Target, an Activator of Hsp90 ATPase homologue 1/2-like C-terminal domain-containing protein from Pseudomonadota (possibly just one domain of it): MTEARTLVMEREFPHPPDKLWRALTQPHLIAEWLLPNDFVLEDGHRFTLQSPGAPGWSGRIDCAVREIEPGRRLSYSWDTGGEGEAMPRFESVVTLTIEPVAGGTRLRMEQAGFTNAANYGGARYGWGMFLDRLEGVAAGLD

Starting design, a 69-residue minibinder: DEDEEEFKKMLRKVLKAIKKRGFDASSPEDFKKILKELASDKEDYNLVANAIALIRMNGEEVEEDVLDQ

Folding the sequences together gives this model.
Amino acid sequence: MTEARTLVMEREFPHPPDKLWRALTQPHLIAEWLLPNDFVLEDGHRFTLQSPGAPGWSGRIDCAVREIEPGRRLSYSWDTGGEGEAMPRFESVVTLTIEPVAGGTRLRMEQAGFTNAANYGGARYGWGMFLDRLEGVAAGLD
Amino acid sequence: DEDEEEFKKMLRKVLKAIKKRGFDASSPEDFKKILKELASDKEDYNLVANAIALIRMNGEEVEEDVLDQ
Repeated sequence: MTEARTLVMEREFPHPPDKLWRALTQPHLIAEWLLPNDFVLEDGHRFTLQSPGAPGWSGRIDCAVREIEPGRRLSYSWDTGGEGEAMPRFESVVTLTIEPVAGGTRLRMEQAGFTNAANYGGARYGWGMFLDRLEGVAAGLD
Repeated sequence: DEDEEEFKKMLRKVLKAIKKRGFDASSPEDFKKILKELASDKEDYNLVANAIALIRMNGEEVEEDVLDQ
């Protein structure tokens, strides 16, 4: 399988868009629902997300901010692996889009660039857990 | 999703292997042993690595989700 797949997940949250936007864009909040990081909300900013990894994979994810639509959409690259066979080189783009809906906010998460079924399956499971945590982080905000 | 279900099967195998060995999941050397035990080809290698990383991030939460039967 060499053609890239896009993972798409959607959630509706019972929180206002401003809370979701803060949770998606503030590095100390991103560390609570996603991973430790040095994110800055700035076009072209390079940052790192650090997962614990596994033998043969550092867990380091190199990212660059690709697009910012304030209060609506954030996109960044998500590049990792290639240090050994445990995680073949994986290059992708994550896009997080929010919009107001009755009673809250709809989030659409897209990750484009999967060429490996194991990575796709793991990411689908993992993003499900991350988005559950995102709800909790947003609920804790003023 | 069929790929997510395949991942969950491997996740269960990794969790059982950790339990069988009775060790703290913080040791990279222990995870190397699990990787060698469970991975029979490149796709398995990738599945096990993804599972190990997820367990290291989430521990007990993962265990509840996939072992609750």

The site on the target combined a helical face, running from Ala117 through Gly122 and Tyr125 to Arg133, with loops around Pro52 and Ala86 and a strand carrying Arg5. The binder's third helix spanned the loops and the helical face, its first and fourth helices met at target Tyr125, and its second touched target Pro55.

All structures and binding outcomes here were computed, and none was measured in an experiment. Each variant was built on the incumbent, the best design up to that point.

## Variant 1: positions 53 and 57

Changing alanine 53 to proline and methionine 57 to isoleucine rendered the binder more potent in the prediction, and both changes were carried forward. Pro53 kept alanine's contacts with target Gly53 and Trp57 and added Pro52, while Ile57 held target Pro52 and Phe130 but lost Leu35. The proline ring may have fitted the loop more snugly, though neither change was tested alone.

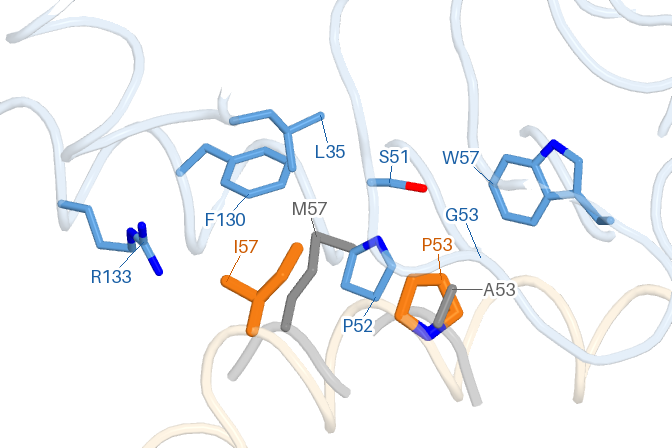
Alanine 53 to proline and methionine 57 to isoleucine, old side chains gray and new ones orange, with target residues including Pro52, Trp57 and Phe130 in blue. These views use one predicted model apiece and draw its polar contacts as dashes; a bond that most other predictions lack is treated as absent in the text.

## Variant 2: positions 1 and 8

With aspartate 1 to tyrosine and lysine 8 to tryptophan introduced, predicted affinity fell sharply. The original residues had rested against target Arg124 and Tyr125, respectively. Tyr1 only grazed target Arg5 and Trp8 found no stable partner, so the larger rings apparently cost packing instead of adding it.

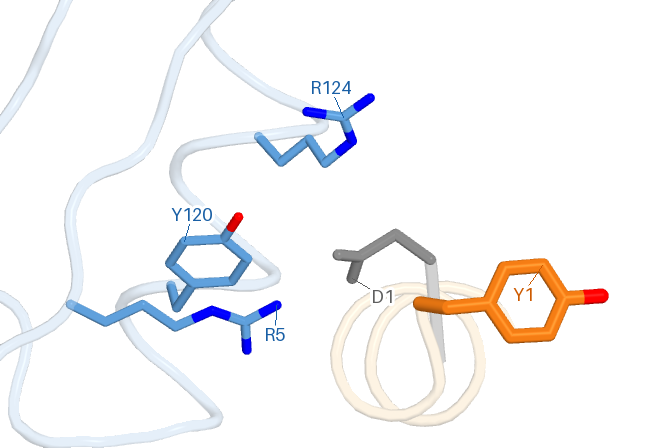
Aspartate 1 to tyrosine, with target Arg5, Tyr120 and Arg124.

## Variant 3: positions 3 and 4

Aspartate 3 to serine plus glutamate 4 to tryptophan, set against the incumbent, left the predicted advantage with the incumbent. The salt bridge from position 3 to target Arg5 became a hydrogen bond, and Trp4 lay against target Arg124 and Tyr125 without glutamate's charge pairing. Binder Asp1 picked up a bridge to Arg124, but that probably did not repay removing both acids.

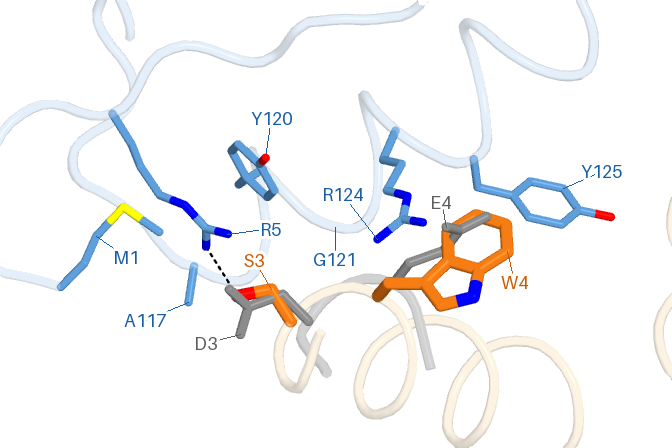
Aspartate 3 to serine and glutamate 4 to tryptophan, with target Arg5, Arg124 and Tyr125.

## Variant 4: positions 1, 50 and 66

Following aspartate 1 to glutamine, asparagine 50 to alanine and valine 66 to tyrosine, modelled binding was greatly reduced. Positions 1 and 66 kept their partners. Ala50, however, lost the hydrogen bond to target Asn119 and the contact with Gly122, and nearby binder Asn46 let go of the target backbone at Glu85 and Ala86. Shortening position 50 seemed the likeliest cause.

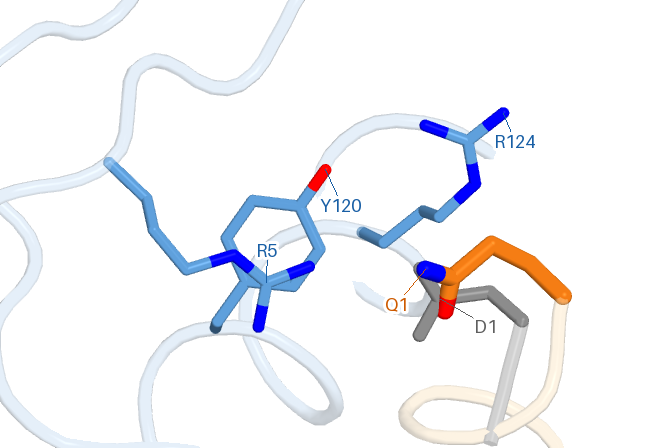
Aspartate 1 to glutamine, with target Arg5, Tyr120 and Arg124.

## Variant 5: positions 3 and 32

Changing aspartate 3 to leucine and lysine 32 to methionine rendered the binder far less potent in the prediction, with no reliable placement on the target. Asp3 had paired with target Arg5, and Lys32 had leaned on target Pro55. Leucine cannot form that salt bridge, but without a trustworthy structure the cause stayed open.

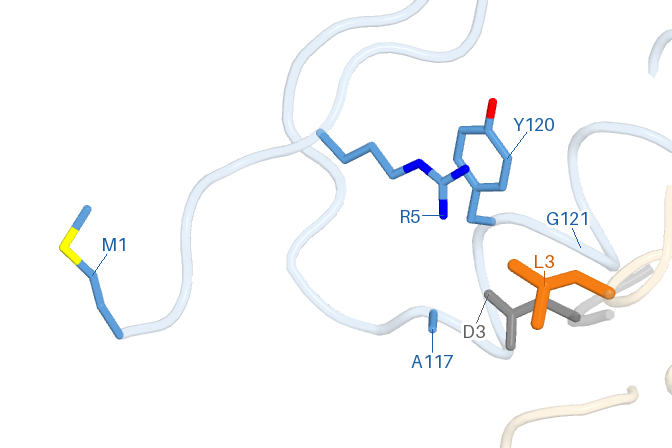
Aspartate 3 to leucine, with target Arg5, Ala117 and Tyr120.

## Variant 6: positions 7 and 32

With phenylalanine 7 to leucine and lysine 32 to methionine introduced, computed affinity dropped steeply, and the binding mode was again uncertain. Phe7 had covered target Gly121, Gly122 and Tyr125, where the glycines left a flat patch that plausibly suited a ring. Met32 was shared with the previous variant, though, and could also have been responsible.

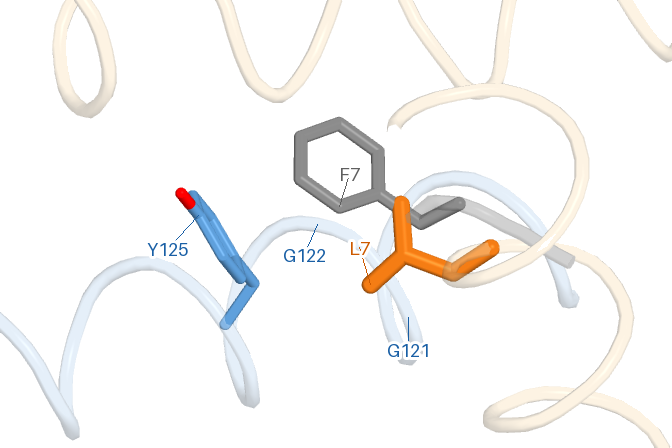
Phenylalanine 7 to leucine, with target Gly121, Gly122 and Tyr125.

## Variant 7: positions 46, 50 and 58

Against the incumbent, asparagine 46 to glutamine, asparagine 50 to isoleucine and asparagine 58 to phenylalanine gave the variant the predicted advantage, and all three were kept. Gln46 retained target Pro88 and Asn116 but gave up hydrogen bonds to the loop backbone. Ile50 traded a hydrogen bond for packing across target Ala118, Asn119 and Gly122.

Where Asn58 had hardly reached the target, Phe58 lay against Met129, Phe130 and Arg133, and binder Glu61 gained a salt bridge to that arginine. Better nonpolar coverage of the helical face was a reasonable explanation for the joint gain.

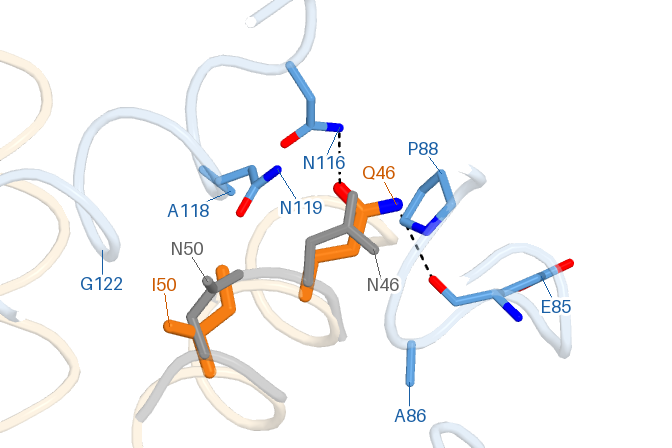
Asparagine 46 to glutamine and asparagine 50 to isoleucine, with target Pro88, Asn116, Ala118 and Asn119.

## Variant 8: positions 50 and 58

Following isoleucine 50 to threonine and phenylalanine 58 to valine, predicted binding was reduced. Thr50 merely brushed target Ala118 and Gly122, and Val58 kept target Arg133 but lost Met129 and Phe130. Shrinking both side chains undid much of the new packing, supporting the idea that nonpolar bulk mattered here.

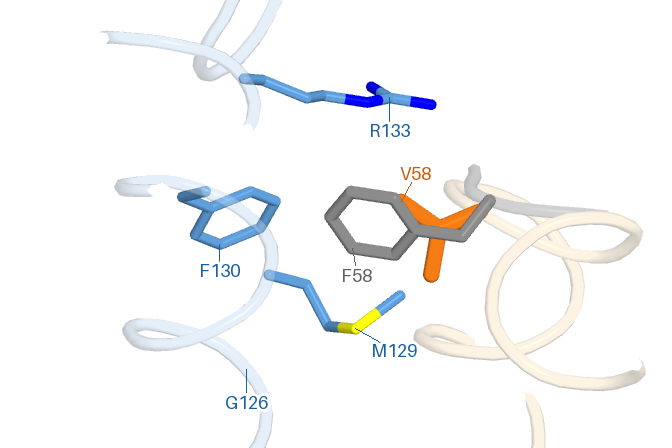
Phenylalanine 58 to valine, with target Met129, Phe130 and Arg133.

## Variant 9: positions 3, 7 and 58

Changing aspartate 3 to methionine, phenylalanine 7 to glutamate and phenylalanine 58 to methionine made the binder's expected potency much lower, and no dependable complex emerged. The changes removed an acid facing target Arg5 and put a charge where a ring had covered target Gly121 and Gly122. Either could have been costly, but the three effects could not be separated.

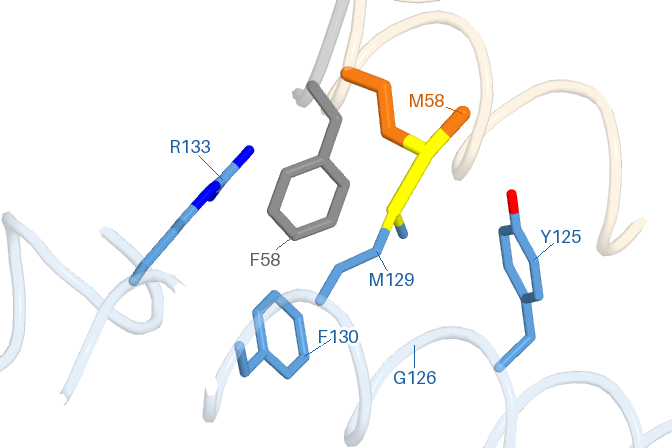
Phenylalanine 58 to methionine, with target Met129, Phe130 and Arg133.

## Variant 10: positions 54, 57 and 58

With leucine 54 to tyrosine, isoleucine 57 to aspartate and phenylalanine 58 to leucine introduced, modelled affinity fell. Tyr54 added a hydrogen bond to the backbone of target Gly122. Asp57, however, lost target Leu35, Phe130 and Arg133, keeping only Pro52, and Leu58 also lost Phe130. A carboxylate was probably a poor match for that largely hydrophobic patch.

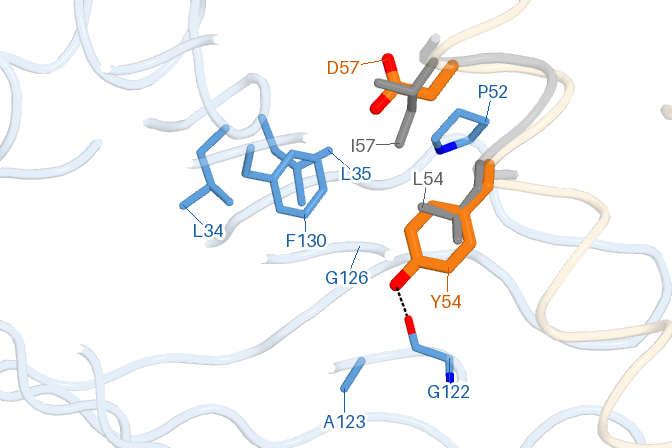
Leucine 54 to tyrosine and isoleucine 57 to aspartate, with target Leu35, Pro52, Gly122 and Phe130.

## Variant 11: positions 27 and 28

Serine 27 to asparagine plus proline 28 to lysine roughly tied with the incumbent in predicted binding, and neither was adopted. Position 27 had no lasting target contact before or after. Lys28 settled against target Pro55, which proline had only skimmed, but this peripheral contact seemed to add little.

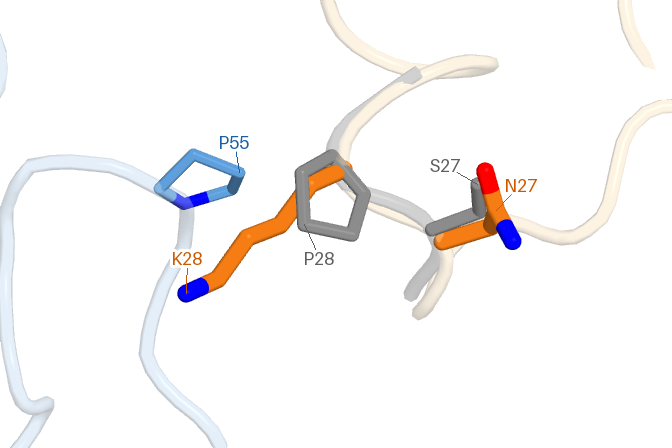
Serine 27 to asparagine and proline 28 to lysine, with target Pro55.

## Variant 12: positions 49 and 64

Following alanine 49 to serine and glutamate 64 to lysine, computed binding was enhanced, and this became the incumbent. Ser49 sat on target Ala86 just as alanine had, and position 64 made no persistent contact in either form. Binder Phe31 gained target Ala54, but the contacts did not really explain the improvement.

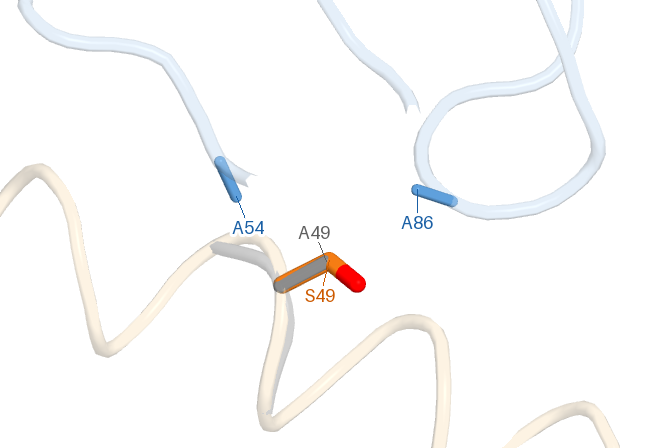
Alanine 49 to serine, with target Ala54 and Ala86.

## Variant 13: positions 4 and 11

Changing glutamate 4 to lysine and leucine 11 to phenylalanine rendered the binder far less potent in the prediction. Both positions kept their neighbours, but Lys4 put a positive charge beside target Arg124 in place of a salt bridge. Binder Asp65 and Val66 also came away from target Tyr125. Charge repulsion and crowding by Phe11 were both plausible causes.

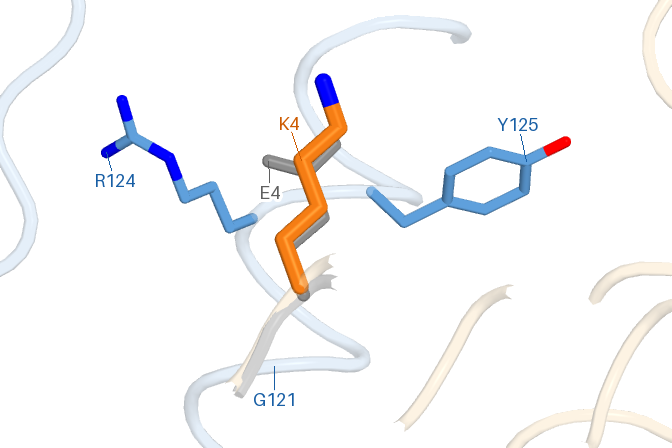
Glutamate 4 to lysine, with target Gly121, Arg124 and Tyr125.

## Variant 14: positions 1 and 56

With aspartate 1 to methionine and arginine 56 to methionine introduced, predicted affinity held about steady, and the incumbent stayed. Met1 still touched target Arg124, and Met56 took over arginine's contact with target Pro52. The salt bridge that Asp1 had by now formed with target Arg5 disappeared, suggesting it was dispensable while binder Asp3 supplied another.

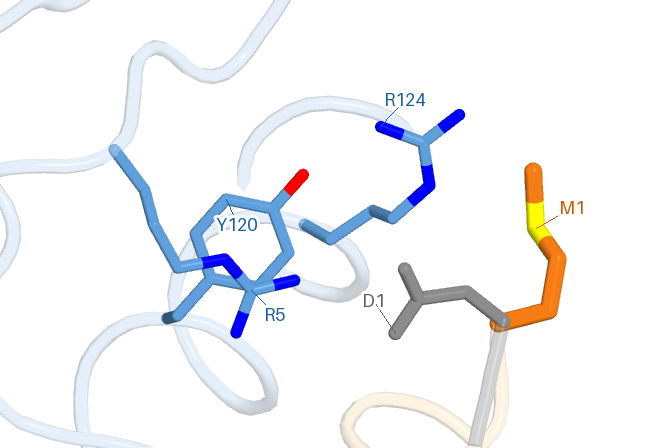
Aspartate 1 to methionine, with target Arg5, Tyr120 and Arg124.

## Variant 15: positions 3 and 66

Aspartate 3 to glutamine plus valine 66 to methionine came out about level with the incumbent in modelled binding, and the pair was not kept. Gln3 replaced the salt bridge to target Arg5 with a hydrogen bond and preserved packing against Ala117 and Tyr120. Met66 stayed on target Tyr125. A neutral polar residue thus seemed workable at position 3 when the packing survived.

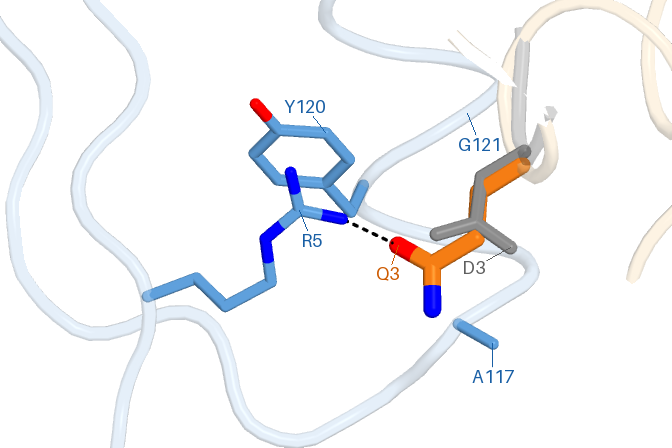
Aspartate 3 to glutamine, with target Arg5, Ala117 and Tyr120.

## Variant 16: positions 49, 52 and 58

Following serine 49 to tyrosine, isoleucine 52 to tyrosine and phenylalanine 58 to valine, predicted binding was severely reduced. Tyr49 reached beyond target Ala86 to Ala54, Pro55 and Met87, but binder Tyr45 lost target Glu85 and Ala86. Tyr52 found no regular partner, and Val58 kept phenylalanine's neighbours. The bulky Tyr49 may have displaced Tyr45, and valine may have covered its patch less fully.

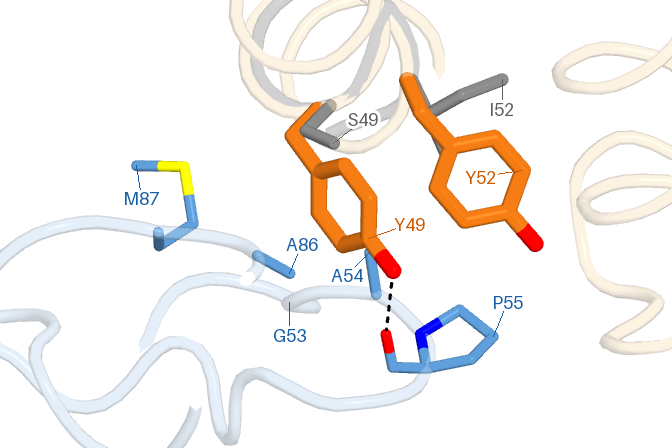
Serine 49 to tyrosine and isoleucine 52 to tyrosine, with target Ala54, Pro55, Ala86 and Met87.

## Variant 17: positions 7 and 57

Changing phenylalanine 7 to leucine and isoleucine 57 to lysine left the binder much less potent in the computation, and it could not be positioned with confidence. The ring over target Gly121 and Gly122 was gone, and a charged side chain replaced the one nestled among target Leu35, Pro52 and Phe130. Either change might have unsettled the interface.

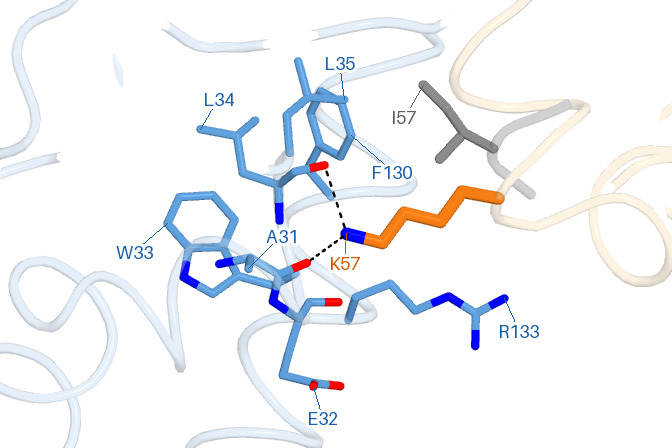
Isoleucine 57 to lysine, with target Leu35, Phe130 and Arg133.

## Variant 18: positions 1 and 61

With aspartate 1 to leucine and glutamate 61 to leucine introduced, expected affinity fell. Salt bridges to target Arg5 and Arg133 gave way to glancing contacts with Arg124 and Met129. Since variant 14 had tolerated losing the Asp1 bridge, removing Glu61 was the more likely problem.

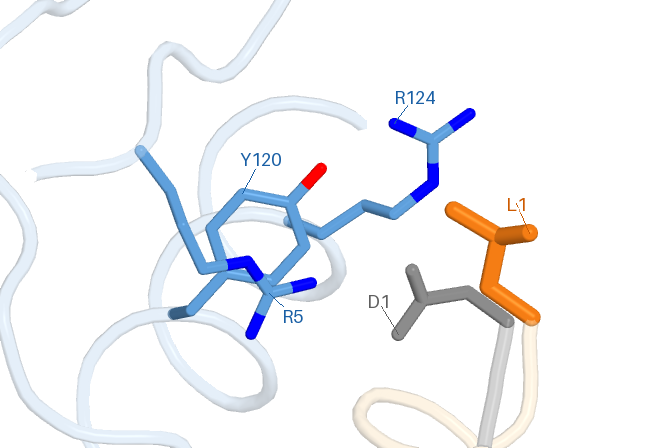
Aspartate 1 to leucine, with target Arg5, Tyr120 and Arg124.

## Variant 19: positions 31 and 58

Phenylalanine 31 to glutamine plus phenylalanine 58 to methionine produced a near tie in predicted binding, leaving the incumbent in place. Gln31 kept target Pro55 but lost Ala54, while Met58 reached target Met129, Phe130 and Arg133 as the ring had. A long nonpolar chain could apparently serve at position 58, which pointed to positions 3 and 7 as the trouble in variant 9.

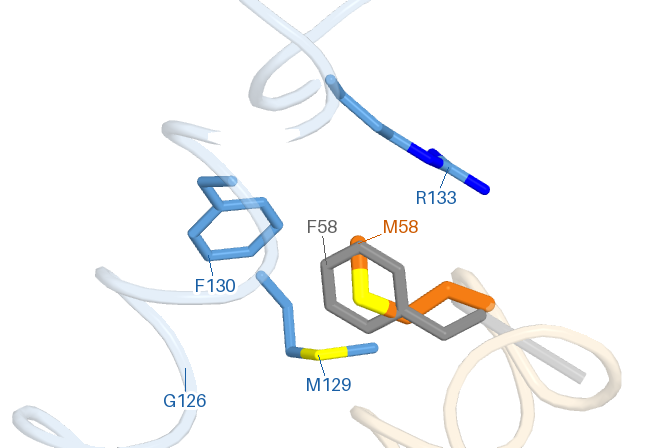
Phenylalanine 58 to methionine, with target Gly126, Met129, Phe130 and Arg133.

## The resulting design

The best design was variant 12, which combined Pro53 and Ile57, then Gln46, Ile50 and Phe58, then Ser49 and Lys64. It was predicted to bind far better than the start, with a confidently modelled interface.

Final sequence: DEDEEEFKKMLRKVLKAIKKRGFDASSPEDFKKILKELASDKEDYQLVSIAIPLIRIFGEEVEKDVLDQ

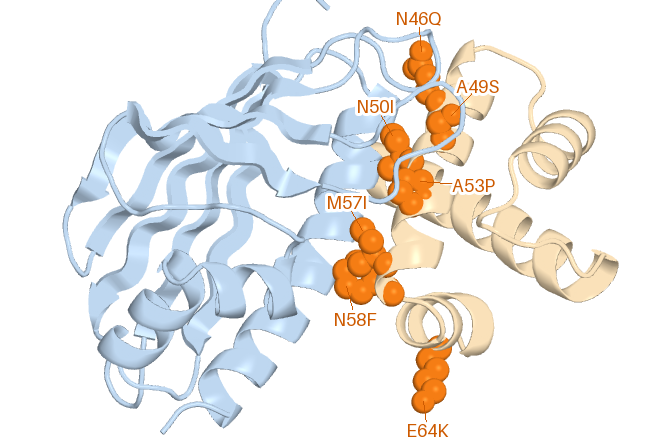
The whole final complex, with the target pale blue, the binder pale orange and side chains that differ from the start as orange spheres.

The predictions favored a nonpolar stripe along the binder's third helix: isoleucine at 50 over target Ala118 and Gly122, proline at 53 against the Pro52 loop, isoleucine at 57 by Leu35 and Phe130, and phenylalanine or methionine at 58 on Met129. They also favored keeping binder Phe7 over the target's glycines, Lys8 and Leu11 against target Tyr125, and a small residue at 49. Because changes always came in groups, these preferences remained inferences.

Around that core, the predictions favored acids at binder positions 4 and 61, facing target Arg124 and Arg133, and aspartate or glutamine at 3, facing Arg5. The things to avoid were a charge at 57, small side chains at 50 and 58, a positive charge at 4, loss of the ring at 7, and added aromatic bulk at 8, 11 or 49.